The target is a bacterial carboxymuconolactone decarboxylase family protein.

Target sequence: MTIASLTTQGGCEPQLTVHINAALNVGLSPDEVIESIMHCIPYTGFPRVLNAIFVAKRIFEERNLLN

Starting binder sequence: MSARSRADAILEAAEEAREILEDSGSPVSTIEAGLMFIRRLRDDLSRSLLRAIWRYLVRSIEEISDEELRARYIELAREVQRKVFGDDGFEELQ

The two are predicted to dock like this:
């Protein structure tokens, strides 16, 4: 499943973590990951998107990718 | 001083939205958190994304029967419309 599919489903934090890490491993930037999550708003609204953003934030912090 | 990335701006706004959600658990507070989130990011989100969010809100209004929830969606839709179409004028969406 893609980051977008897992964001839309909600409650899939372990699977979302795997896919976010995979995206970063293949060279996507934090901006690109976050923007793919933001594009889910028109389909699923704010709560699931906010949850996915927090999952991404933890991963970015663990990888020291934030300024 | 380093330049602020789009991810940094989005993450800061998300933390503020979390605080709003933790103050209340109702569907109305979820929409208010979304409104604050969009207001914080108005200069950081692309116009195409903001326009898509506006379309989502307008469609949602047509399907909502709960009057209080619908009023909150209308309020958010107007806020997004002002940010997308305000100083640049109004463009009709197809």
């Amino acid at each position: 499943m893609t980051i977008a599919s897992l964001t839309t489903q909600g409650g899939c934090e372990p699977q979302l973590t795997v896919h976010i890490n995979a995206a970063l491993n293949v060279g996507l930037s934090p901006d690109e990951v976050i923007e793919s999550i933001m594009h889910c708003i028109p389909y699923t609204g704010f709560p699931r998107v906010l949850n996915a953003i927090f999952v991404a934030k933890r991963i970015f912090e663990e990888r020291n990718l934030l300024n | 001083m380093s330049a602020r990335s789009r991810a940094d701006a989005i993450l800061e706004a998300a933390e503020e939205a979390r605080e709003i959600l933790e103050d209340s658990g109702s569907p109305v507070s979820t929409i208010e958190a979304g409104l604050m989130f969009i207001r914080r990011l108005r200069d950081d989100l692309s116009r195409s994304l903001l326009r898509a969010i506006w379309r989502y809100l307008v469609r949602s209004i047509e399907e909502i029967s709960d009057e209080e929830l619908r009023a909150r969606y209308i309020e958010l839709a107007r806020e997004v419309q002002r940010k997308v179409f305000g100083d640049d004028g109004f463009e009709e969406l197809q």

All structures and binding outcomes here are computed predictions, not measurements.

## Step 1: T30Q

Problem: What happens when T30Q puts a longer polar side chain on binder helix 2?

Solution: Predicted binding is greatly improved, and the edit is kept. Threonine and glutamine both rest against target P47. Elsewhere, binder E15 gains contact with target F54, binder F37 trades target L50 for I41, and binder I38 leaves target F46. Glutamine may let the helices settle differently, but the contacts do not explain so large a gain.

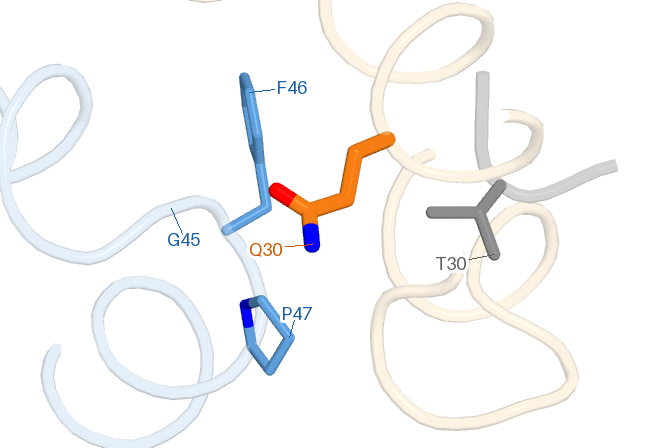
T30Q near target G45, F46 and P47, with the old binder laid onto the new pose, the old side chain gray, the new one orange and target residues blue. Only one of the repeated predictions is pictured each time, with dashes for its possible hydrogen bonds; only those that persist from model to model count as bonds in the text.

## Step 2: R18L/I53H/Y56K

Problem: How does the best design so far respond to R18L/I53H/Y56K, on helices 1 and 3?

Solution: Predicted binding is sharply reduced, so the edits are dropped. Binder Y56 lies against target I41, P42, G45 and F46, a patch that lysine only grazes. Binder L18 retains target F54, and binder H53 keeps target I41 while adding F46. Replacing a ring with a charge on a nonpolar surface is a plausible cause, though it is not tested alone.

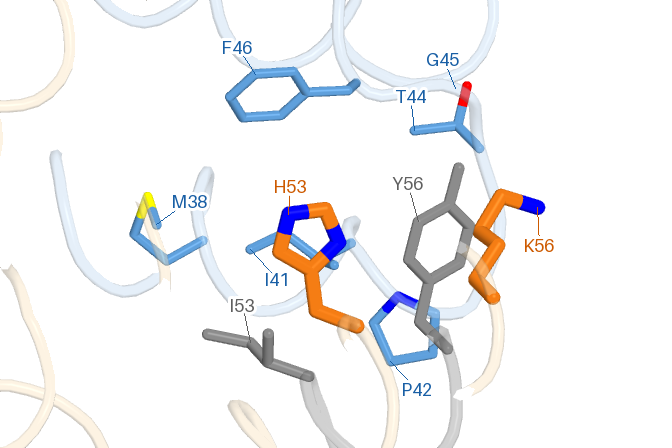
Y56K and I53H beside target I41, P42, G45 and F46.

## Step 3: L49I/A52L

Problem: L49I/A52L keeps two helix 3 positions nonpolar but changes their shapes. What follows?

Solution: The pair greatly reduces predicted binding and is discarded. Binder L49 normally sits against target M38 and H39, while binder A52 just brushes target P42. The variant cannot be placed reliably on the target, so its contacts offer no explanation. Altered branching or added bulk might spoil the fit.

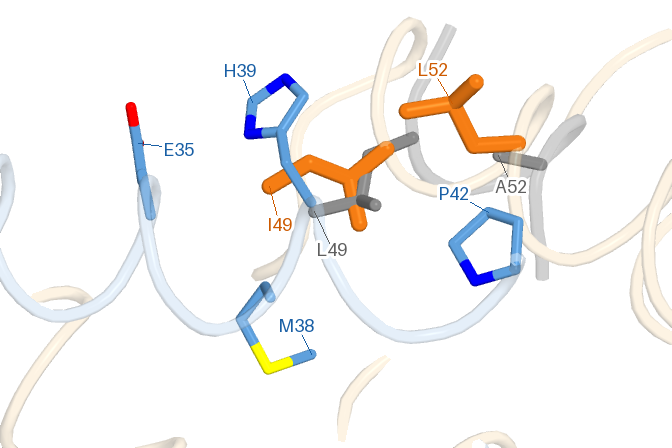
L49I/A52L with target E35, M38, H39 and P42.

## Step 4: R6Q/L11Y

Problem: On helix 1, R6Q/L11Y removes a charge and adds a ring. How does it fare?

Solution: Predicted binding is much reduced, and neither edit stays. Binder position 6 loses its salt bridge to target E35 and its backbone hydrogen bond to target D31. Binder Y11 keeps leucine's contacts with target K57 and L66 and adds I34 and F60, but binder A7 slips away from target P30. The larger ring may displace the helix, or the lost polar contacts may matter.

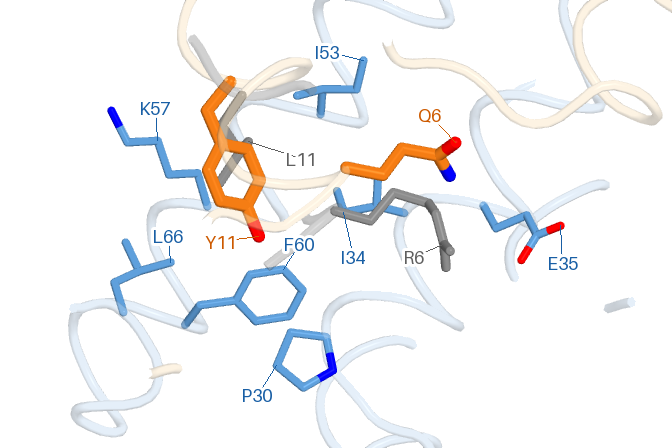
L11Y and R6Q among target I34, E35, K57, F60 and L66.

## Step 5: L11W/L45H/L49M

Problem: What comes of L11W/L45H/L49M, which replaces leucines in helix 1, a loop and helix 3?

Solution: A large reduction in predicted binding rules the set out. Beforehand, binder L11 touches target K57 and L66, and binder L45 and L49 share target M38. Afterward, no dependable bound arrangement emerges. Tryptophan could crowd its site and histidine could be too polar beside methionine, but no single edit can be blamed.

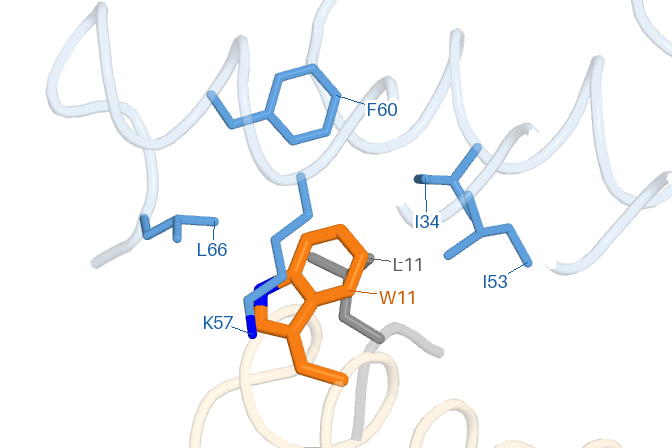
L11W with target I34, I53, K57, F60 and L66.

## Step 6: A33I/G34A/Y56F

Problem: A33I/G34A/Y56F enlarges two helix 2 residues and removes a hydroxyl from helix 3. What is the effect?

Solution: Predicted binding is improved, and all three edits carry forward. Binder A33 has no lasting contact and G34 only skims target F46, whereas binder I33 and A34 both press against that ring. Binder F56 covers the same patch as tyrosine, and binder L21 now reaches target P47. Enclosing target F46 in nonpolar side chains probably helps, although the edits share the credit.

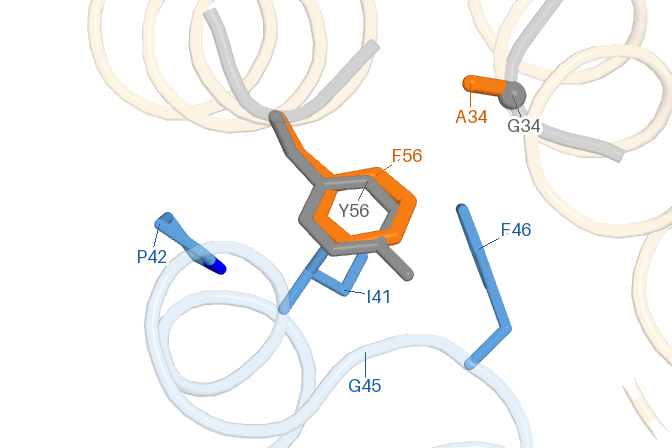
Y56F and G34A around target I41, P42, G45 and F46.

## Step 7: A34D/L49Y

Problem: What does A34D/L49Y do, with an acid on helix 2 and a ring on helix 3?

Solution: It strongly reduces predicted binding and is set aside. Binder A34 normally meets target F46, and binder L49 meets target E35, M38 and H39. The variant's placement is too uncertain to assign new contacts. Burying aspartate against phenylalanine is likely to be costly, and tyrosine may not fit leucine's space.

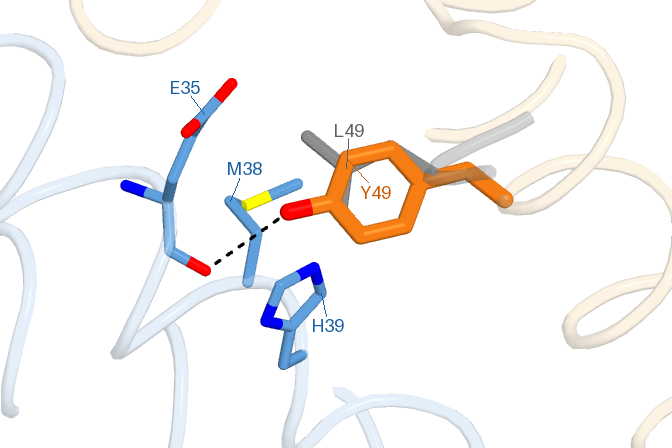
L49Y beside target E35, M38 and H39.

## Step 8: F37N

Problem: How does F37N, a single edit in helix 2, compare with the best design so far?

Solution: Predicted binding is greatly reduced, so phenylalanine stays. Its ring spans target M38 and F46, and with asparagine the binder finds no convincing position on the target. A short polar amide presumably cannot cover these two greasy side chains. Here the loss traces to one position.

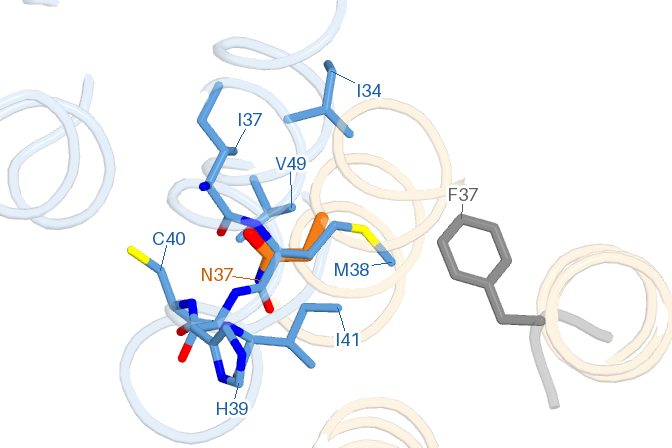
F37N, with the variant laid onto the earlier design's pose, near target I34, M38 and I41.

## Step 9: I10Y/E15W/F56Y

Problem: I10Y/E15W/F56Y adds two aromatics to helix 1 and returns tyrosine to helix 3. What results?

Solution: Predicted binding is essentially unchanged, and the edits are not adopted. Binder Y10 keeps isoleucine's contacts with target I34 and M38 and adds a hydrogen bond to target E35. Binder W15 stays on target F54 but gives up the salt bridge to target K57. Either ring at binder position 56 covers the same patch. Gains and losses may cancel, or each may be small.

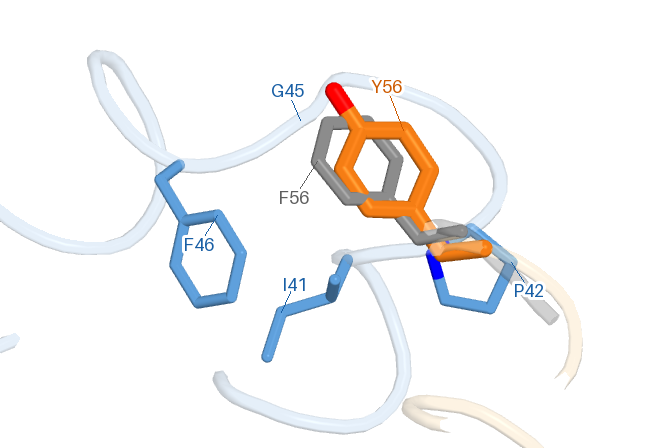
F56Y with target I41, P42, G45 and F46.

## Step 10: S5A/D8R

Problem: Early in helix 1, S5A/D8R removes a hydroxyl and reverses a charge. How does the design respond?

Solution: The pair improves predicted binding and joins the best design so far. Binder D8 hardly reaches target L66, while R8 lies against it and hydrogen-bonds to its backbone. Binder A5 loses serine's faint contact with target D31. Binder R4 gains a hydrogen bond to the backbone of target N67, although binder R6 loses its salt bridge to target E35. Arginine's reach seems to suit this target loop, and alanine may also steady the helix.

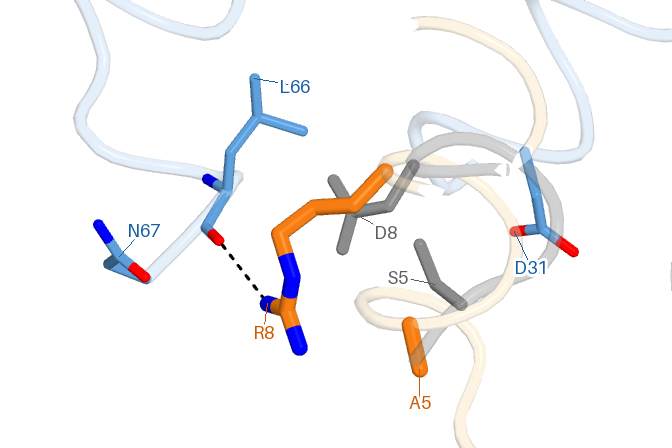
D8R and S5A near target D31, L66 and N67.

## Step 11: E15D/A17Q/L21A

Problem: Farther along helix 1, what is the effect of E15D/A17Q/L21A?

Solution: Predicted binding is reduced, and the set is rejected. Binder D15 preserves the salt bridge to target K57 but loses target F54. Binder Q17 only brushes target L50, where alanine sits snugly, and binder A21 falls short of target P47. Thinner nonpolar contact along the helix is the likely cost.

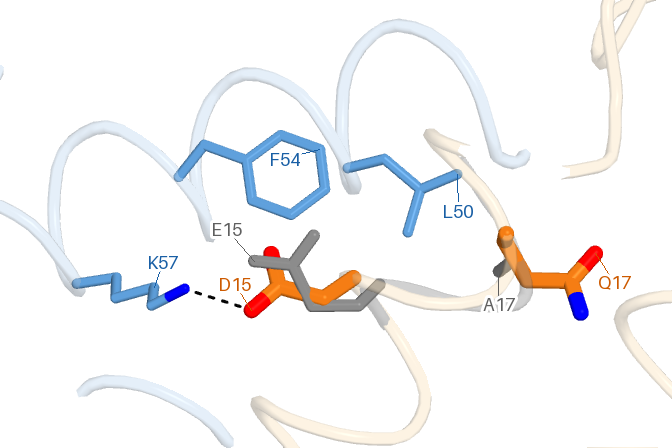
E15D and A17Q with target L50, F54 and K57.

## Step 12: R4K

Problem: R4K exchanges one positive side chain for another on helix 1. Does it matter?

Solution: Predicted binding is about the same, and arginine remains. Binder R4 rests on target L65 and hydrogen-bonds to the backbone of target L65 and N67. Lysine keeps only the bond to N67, suggesting that the L65 contacts add little.

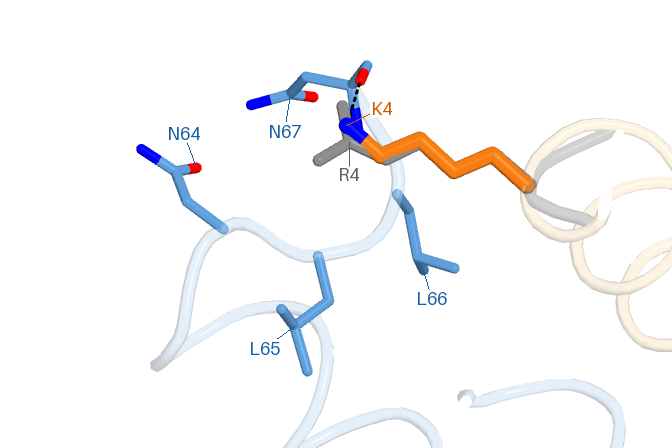
R4K beside target N64, L65, L66 and N67.

## Step 13: A3P

Problem: What happens when A3P places proline at the start of helix 1?

Solution: The edit leaves predicted binding practically unchanged and is not kept. Alanine grazes target D31, and proline grazes target S29 and D31. Proline is often tolerated in a helix's first turn, which may apply here.

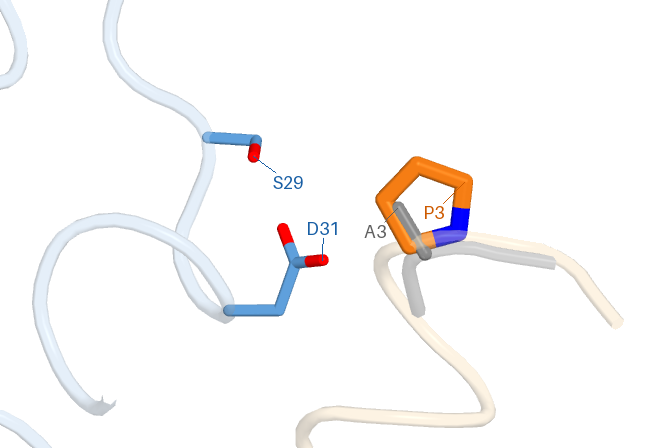
A3P near target S29 and D31.

## Step 14: K83E

Problem: K83E reverses a charge on helix 4. What follows?

Solution: There is no clear change in predicted binding, so lysine stays. Neither side chain makes lasting contact with the target, which probably explains the indifference.

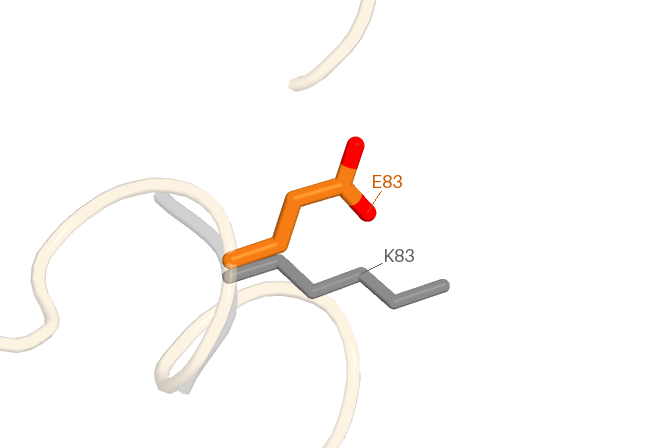
K83E, with no target residue close enough to draw.

## Step 15: Q30E/D44K/A52Y

Problem: How does Q30E/D44K/A52Y, spread over helices 2 and 3, fare?

Solution: Predicted binding is roughly unchanged, and the edits are left behind. Binder Q30 by now touches target F46 and hydrogen-bonds to its backbone; glutamate does both and adds target P47. Binder position 44 only skims target E35 with either charge. Binder Y52 keeps target P42 and adds H39. The extra contacts bring no evident net benefit.

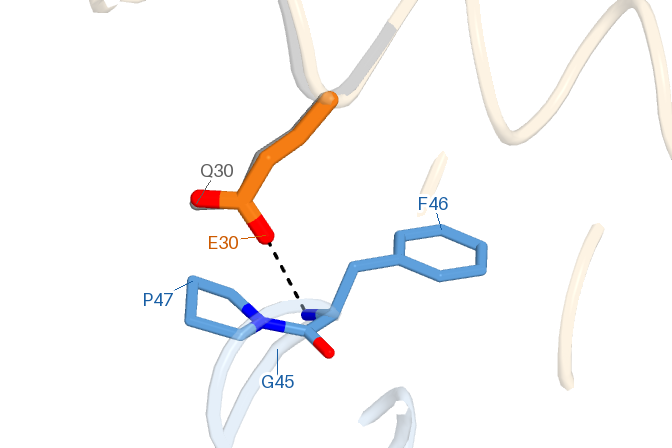
Q30E with target G45, F46 and P47.

## Step 16: A3P/L69V

Problem: What does A3P/L69V do, pairing the helix 1 proline with a smaller residue on helix 4?

Solution: Predicted binding holds about level, and neither edit is retained. Binder P3 again brushes target S29 and D31, while binder position 69 stays off the interface as leucine or valine.

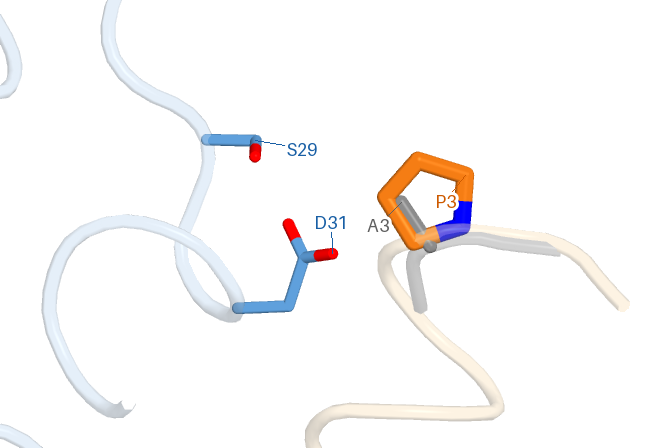
A3P beside target S29 and D31.

## Step 17: L49Y

Problem: What happens when L49Y is made on helix 3 by itself?

Solution: Predicted binding is greatly reduced, so leucine stays. Tyrosine keeps target E35 and H39 and even hydrogen-bonds to the histidine, but it loses target M38. Binder S46 also loses its backbone hydrogen bond to target E35. Leucine's particular shape appears to matter, consistent with the losses in steps 3, 5 and 7, where other edits accompany its replacement.

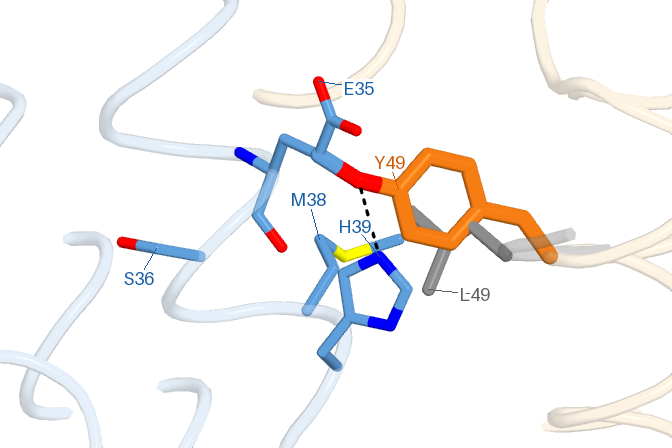
L49Y among target E35, S36, M38 and H39.

## Step 18: Q94N

Problem: Q94N shortens the binder's C-terminal side chain. What is the effect?

Solution: Predicted binding is effectively unchanged, and glutamine is retained. Neither amide engages the target from this loop position.

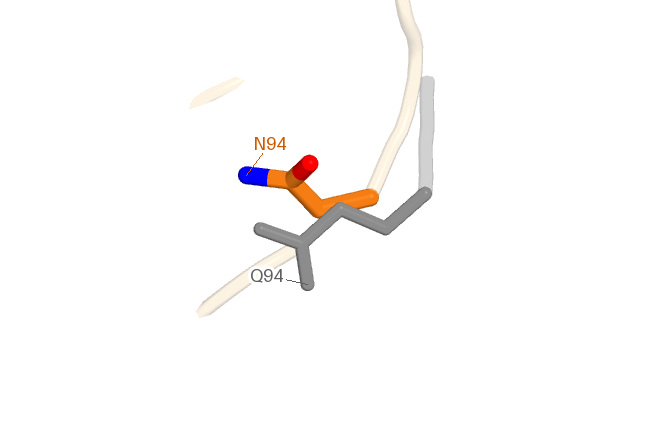
Q94N, with no target residue near enough to show.

## What the predictions favor

The best design overall comes from step 10 and carries S5A/D8R/T30Q/A33I/G34A/Y56F. Its predicted binding is greatly improved over the start, and its interface is modelled with confidence.

Final binder sequence: MSARARARAILEAAEEAREILEDSGSPVSQIEIALMFIRRLRDDLSRSLLRAIWRFLVRSIEEISDEELRARYIELAREVQRKVFGDDGFEELQ

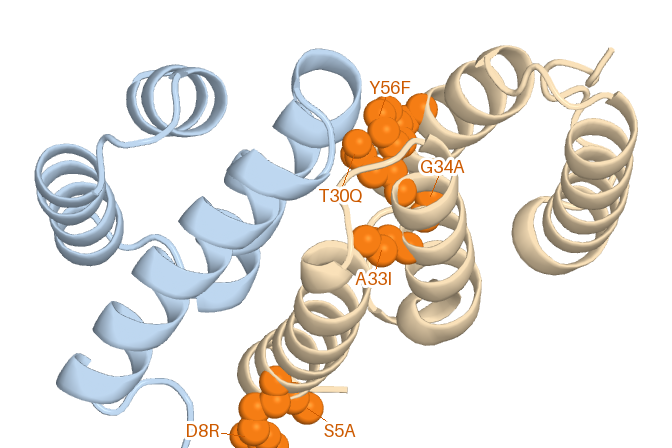
The whole final complex, with the target pale blue, the binder pale orange and side chains that differ from the start as orange spheres.

The predictions favor a closely fitted nonpolar surface over target M38, I41, P42 and F46. Single edits give the clearest support to binder F37 and L49, and to glutamine over threonine at position 30. Combined edits support binder I33 and A34 against target F46, and phenylalanine or tyrosine at binder position 56.

Along helix 1, they favor keeping binder L11, A17 and L21, with a side chain at position 15 long enough to reach target F54. Arginine at binder position 8 and arginine or lysine at position 4 suit the backbone of the target's terminal loop.

They disfavor asparagine at binder position 37 and tyrosine at 49. Less certainly, they disfavor charges at 34 or 56, large aromatics at 11 and any other replacement of L49. Edits at binder positions 3, 69, 83 and 94 make little predicted difference, and an added hydrogen bond does not appear to make up for a poorer nonpolar fit.